The binder covers a surface of 6-O-methylguanine DNA methyltransferase, a DNA repair enzyme from Pseudomonadota, that spans several helices and the neighboring strands and loops. The binder is a 64-residue miniprotein that makes contact mainly through its helices 1 and 3.

Target sequence: MSPPKRWRDRLASYPHLPSVKPIPDALRARRGEGTIATPSPAEVEAAMRDVPEGRLATVFGIGEDIATRHQASIGCTVTTAIFARMVAHAVEESAGSKGTARDAAVPWWRTLKSGGELNAKYPGGIEAQMSRLEAEGHTVVQRGKRYFVEDFAKKLAGTR

Starting binder: QTEEEKEEVKAADIFSDIWDKTGGDLKAFVKAAKKSTKKVSKELLLEFAYALGVDVDEVLDYDQ

The two are predicted to dock like this:
Amino acid sequence: MSPPKRWRDRLASYPHLPSVKPIPDALRARRGEGTIATPSPAEVEAAMRDVPEGRLATVFGIGEDIATRHQASIGCTVTTAIFARMVAHAVEESAGSKGTARDAAVPWWRTLKSGGELNAKYPGGIEAQMSRLEAEGHTVVQRGKRYFVEDFAKKLAGTR
Amino acid sequence: QTEEEKEEVKAADIFSDIWDKTGGDLKAFVKAAKKSTKKVSKELLLEFAYALGVDVDEVLDYDQ
Repeated sequence: MSPPKRWRDRLASYPHLPSVKPIPDALRARRGEGTIATPSPAEVEAAMRDVPEGRLATVFGIGEDIATRHQASIGCTVTTAIFARMVAHAVEESAGSKGTARDAAVPWWRTLKSGGELNAKYPGGIEAQMSRLEAEGHTVVQRGKRYFVEDFAKKLAGTR
Repeated sequence: QTEEEKEEVKAADIFSDIWDKTGGDLKAFVKAAKKSTKKVSKELLLEFAYALGVDVDEVLDYDQ
């Protein structure tokens, strides 16, 4: 049994990405015709890094922006979300050791689930993400056990 | 928030947890997802697995 891999090593395990592939017939009813882009982890990380203070992104928006850059019809939101979580953990893993300046510059807390929701599985849980968002002037509201940034759509970076 | 959007958020959460537990091994992920009792969209499972390189026919046999 191998020891657990570091998050940075896991992120490096996708040399075949990004990819643009036809939407398979089995997904046609849900996704329509065309192509689907699967982002690389590096592309997701770069998109997360580029979100300015006071602004926000969603995993849906990041996936669609990357798909547009590849001239694809749609992005893969689920893959984008998984890579965003891995990036967030990799950044915090590096902060607890000899990380790079690249890692220190990734403001992962600015990337939300689709719909503006905070992610309890990001490093430090809801409290850590909420604290960082509130320090940047955002208001976090609780609805049941779920947490959202108030008016998040007005704070999305860029046109998306 | 549409029902489709809610469905995608739920799938991303569940698949992320399984992906972490299986160490990012695609074969182990598909096997664990097939055994999961959690209700998830089979279309989104297919989409995710296809995006990462699983043959569409292999995932469709999951429905059997």

All structures and binding outcomes here are computed, not measured. Each round mutates the baseline, the best binder so far. Mutated residues are always the binder's, and the residues they touch are the target's.

## Round 1

F15 in helix 1 rests on target V78, and L46 in helix 3 on L27. What happens to binding with F15N and L46E?

Binding probably deteriorates sharply. No reliable bound arrangement emerges, perhaps because both mutations put polar groups against hydrocarbon.

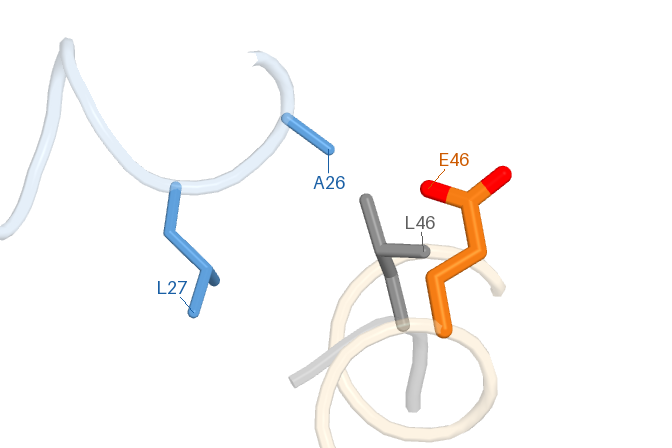
L46E beside target A26 and L27, with the old side chain gray, the new one orange and target residues blue. These views use one predicted model apiece and draw its polar contacts as dashes; only those that persist from model to model count as bonds in the text.

## Round 2

E5 lies against target S114, while E43 forms a salt bridge with R30. Is binding better after E5D and E43S?

No, it is predicted to be worse. D5 has no lasting contact, and S43 only hydrogen-bonds to R30. Shorter reach and the lost charge pair may both matter.

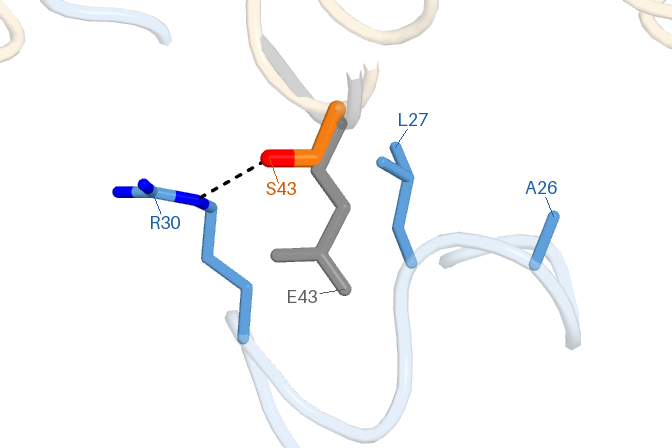
E43S with target A26, L27 and R30.

## Round 3

D17 pairs with target R85 and K121. E47 pairs with R31 and lies against L27, I36 and C76. Would a D17L, E47K variant lose grip?

Yes, its modeled grip loosens greatly. L17 merely touches K121, and K47 brings positive charge close to R31. Losing acids that face basic residues is the likely cost.

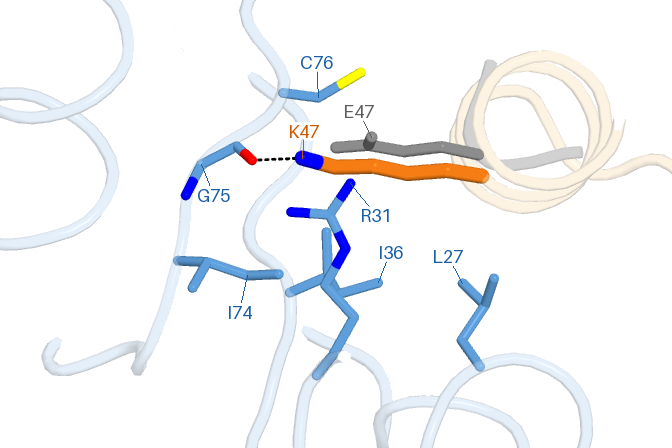
E47K with target L27, R31, I36, I74, G75 and C76.

## Round 4

In helix 1, D13 forms a salt bridge with target K113, and D20 with R10 and R85. Does the D13F, D20P variant lose affinity?

Yes, predicted affinity falls steeply, and the model finds no convincing complex. Both charges disappear, and proline may also disturb the helix.

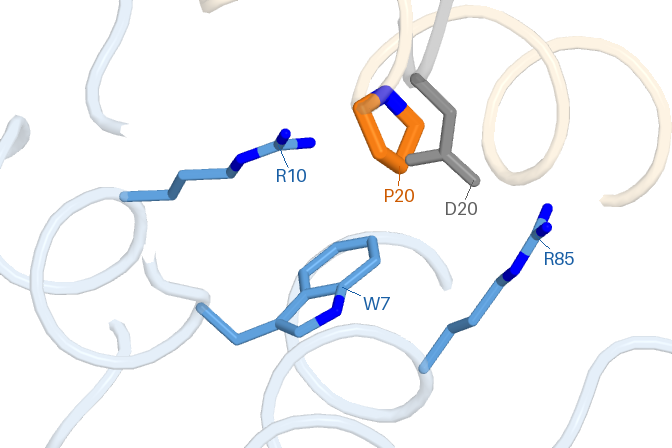
D20P with target W7, R10 and R85.

## Round 5

D20 pairs with target R10 and R85, and V56 in helix 4 touches P24. What happens to binding with D20W and V56D?

Binding probably deteriorates. W20 settles against W7, R85 and H89, while D56 leaves P24. The new packing apparently cannot repay the lost salt bridges and nonpolar contact.

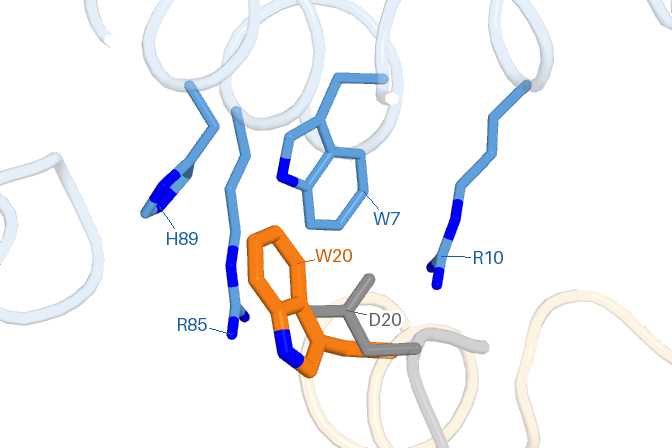
D20W with target W7, R10, R85 and H89.

## Round 6

K6 in helix 1 has no stable partner. A51 in helix 3 touches target T38 and hydrogen-bonds to it through the backbone. Is binding better after K6R and A51S?

Yes, the prediction improves, and both mutations join the baseline. S51 adds a side-chain hydrogen bond to T38 and touches C76, while R6 sits near the like-charged R146. The small hydroxyl is a plausible source of the gain, though neither mutation is tested alone.

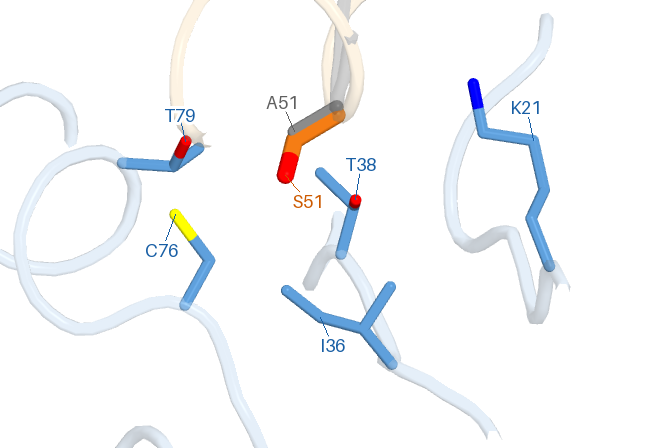
A51S with target K21, I36, T38, C76 and T79.

## Round 7

F48 nestles against target V78, T79 and I82, and S51 bonds to T38. Would an F48H, S51F variant lose grip?

Yes, its grip is expected to loosen drastically, with no dependable docking. Histidine may be too polar for that patch, and phenylalanine too large beside T38.

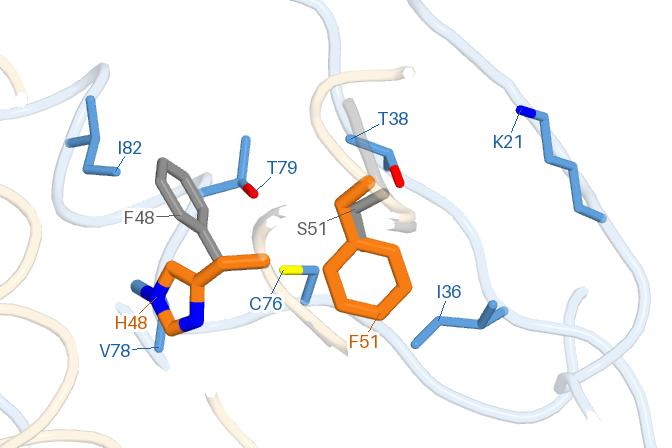
S51F and F48H with target K21, I36, T38, C76, V78, T79 and I82.

## Round 8

R6 lies near target R146. Y50 in helix 3 covers K21 and P24, and hydrogen-bonds to K21 and the backbone of P22. Does the R6E, Y50D variant lose affinity?

Yes, computed affinity drops heavily. E6 finds no partner. D50 gains a salt bridge with K21, but that seems a poor trade for the ring's packing and the P22 bond.

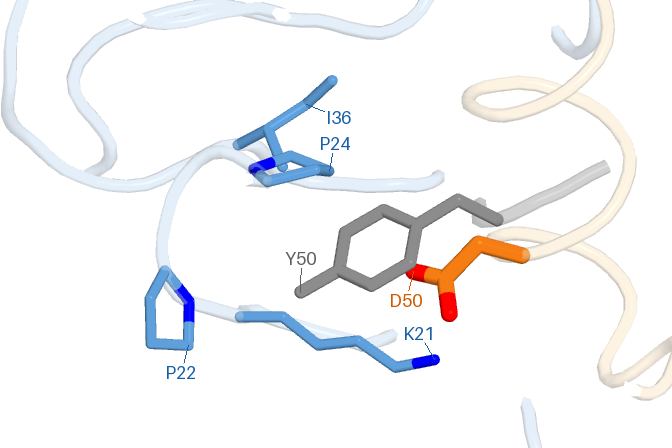
Y50D with target K21, P22, P24 and I36.

## Round 9

E7 forms a salt bridge with target R30, and E47 with R31. What happens to binding with E7M and E47W?

Binding probably deteriorates a great deal. M7 leans on R30, and W47 spreads across L27, R31, I36, I74 and C76. These arginines appear to favor opposite charge over bulk.

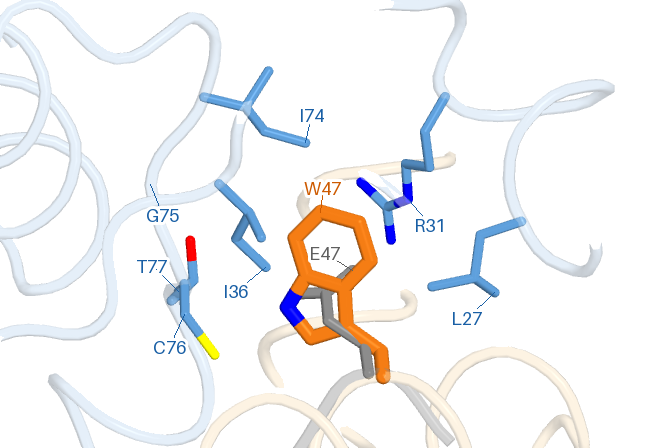
E47W with target L27, R31, I36, I74, G75, C76 and T77.

## Round 10

A12 in helix 1 grazes target V78 and A81, while Y50 hydrogen-bonds to the backbone of P22. Is binding better after A12P and Y50F?

No, it is predicted to be much worse. P12 touches A81, and F50 keeps the ring contacts but loses the P22 bond. The missing hydroxyl, a proline in mid-helix, or both could be responsible.

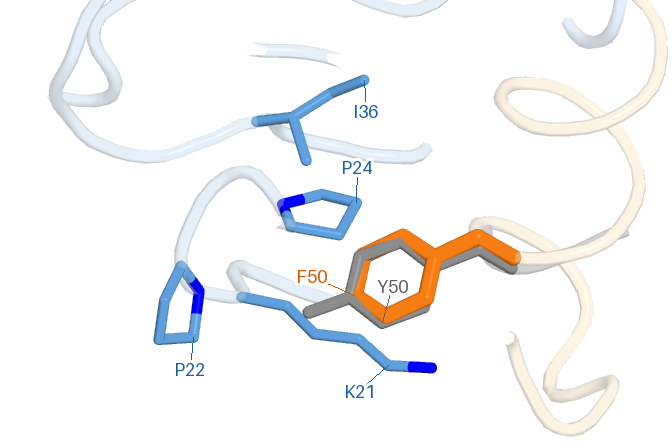
Y50F with target K21, P22, P24 and I36.

## Round 11

E5 touches target S114, and A12 just brushes V78 and A81. Would an E5K, A12L variant lose grip?

Yes, its modeled grip weakens severely. K5 makes no lasting contact, and L12 presses on V78. Binder E7 and E8 lose salt bridges to R30 and R31, suggesting that leucine may nudge helix 1 out of place.

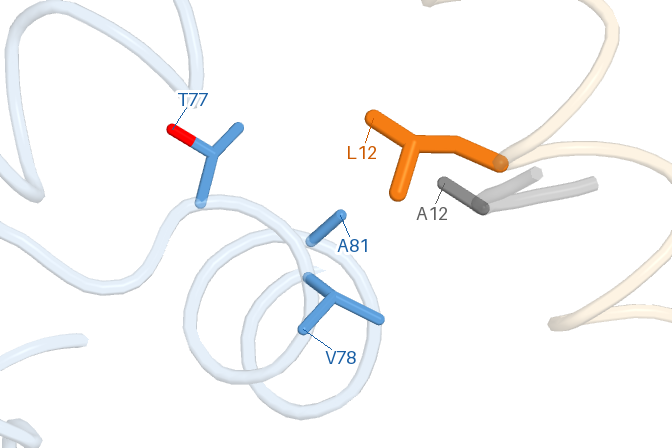
A12L with target T77, V78 and A81.

## Round 12

E5 rests on target S114, and L46 on L27. Does the E5K, L46V variant lose affinity?

Yes, some predicted affinity is lost. K5 shifts to target F60, and V46 still touches L27. The contacts offer no clear explanation, though every replacement of E5 so far gives up S114.

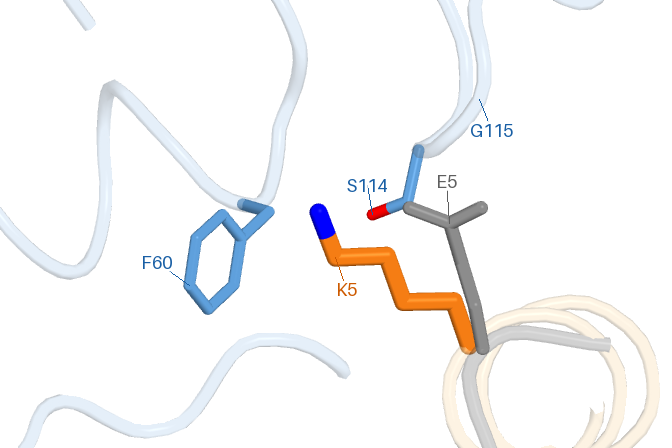
E5K with target F60, S114 and G115.

## Round 13

In helix 3, E43 lies against target L27 and R30, and L44 against R30. What happens to binding with E43K and L44F?

Binding probably deteriorates. K43 puts positive charge beside R30, F44 scarcely reaches it, and binder E7 loses its salt bridge there. As with serine at 43, removing the acid may be costly.

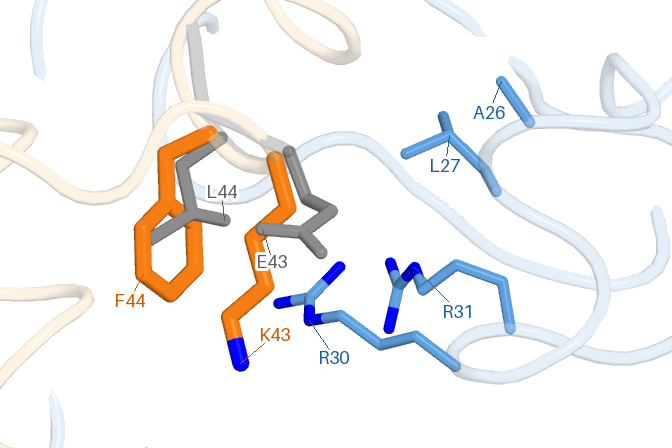
E43K and L44F with target A26, L27, R30 and R31.

## Round 14

In helix 1, V9 touches target S114, and W19 lies on Y14 and I82. Is binding better after V9N and W19L?

Yes, it is predicted to be better, and both mutations enter the baseline. N9 touches K113 and hydrogen-bonds to E117 and the backbone of S114, while L19 keeps only I82. An amide plausibly suits this polar loop better than valine, although the credit cannot be divided.

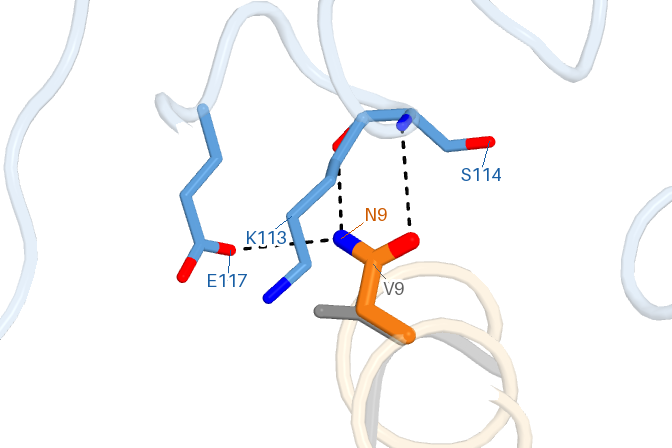
V9N with target K113, S114 and E117.

## Round 15

F15 rests on target V78, and E47 pairs with R31 while touching L27, I36 and C76. Would an F15E, E47Q variant lose grip?

Yes, its grip is expected to slacken greatly. E15 only skims V78 and I82. Q47 hydrogen-bonds to R31 and keeps C76, but lets go of L27 and I36. Losing the ring and the salt bridge may both hurt.

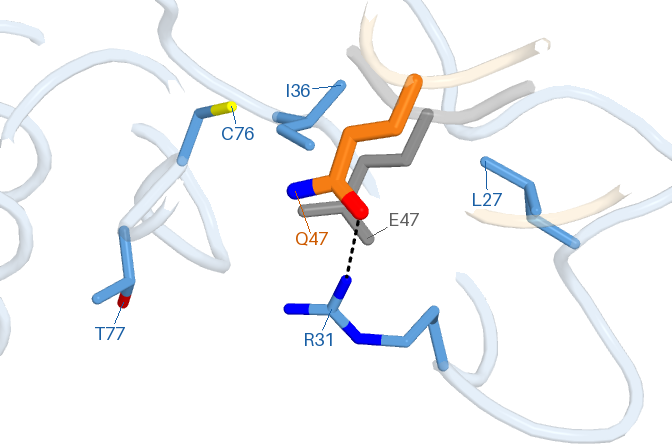
E47Q with target L27, R31, I36, C76 and T77.

## Round 16

F15 lies against target V78, while D61, in a binder loop, has no regular partner. Does the F15Y, D61S variant lose affinity?

No, predicted affinity is roughly preserved, and the baseline stays as it is. Y15 lightly touches V78 and I82, and S61 remains unengaged. Beside the asparagine and glutamate variants, this suggests that a ring suits position 15.

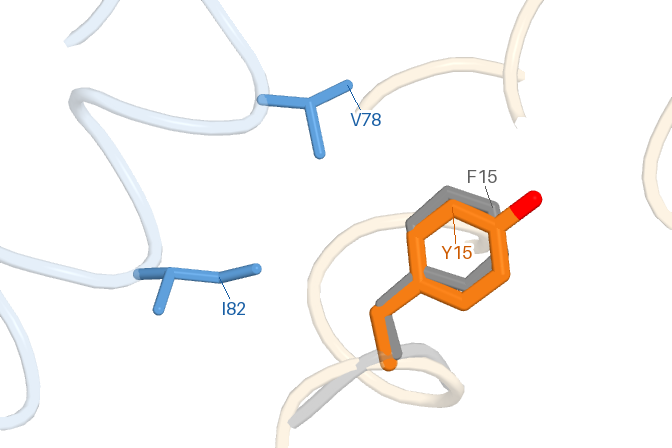
F15Y with target V78 and I82.

## What the target wants

The best design carries K6R, V9N, W19L and A51S, and is predicted to bind far better than the starting binder.

Final binder: QTEEEREENKAADIFSDILDKTGGDLKAFVKAAKKSTKKVSKELLLEFAYSLGVDVDEVLDYDQ

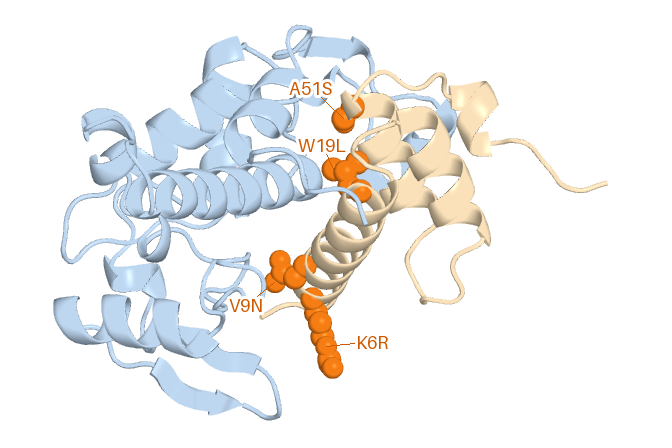
The final complex, with the target pale blue, the binder pale orange and side chains that differ from the start as orange spheres.

Because the mutations come in pairs, each position's preference is an inference. The predictions favor acids facing the target's basic residues: binder E7 and E43 at R30, E47 at R31, D13 at K113, D17 at K121, and D20 at R10 and R85.

They also favor nonpolar cover for the target's V78, I82, L27 and P24, supplied by binder F48, a ring at 15, leucines at 19 and 46, and V56. Compact hydrogen-bonding side chains suit the polar spots, with binder S51 at target T38 and N9 at the S114 loop, while Y50 offers both a ring and a hydroxyl near P22.

The models disfavor lysine facing target R30 or R31, charges on the nonpolar contacts, proline in helix 1, and bulky side chains at binder positions 12, 47 and 51.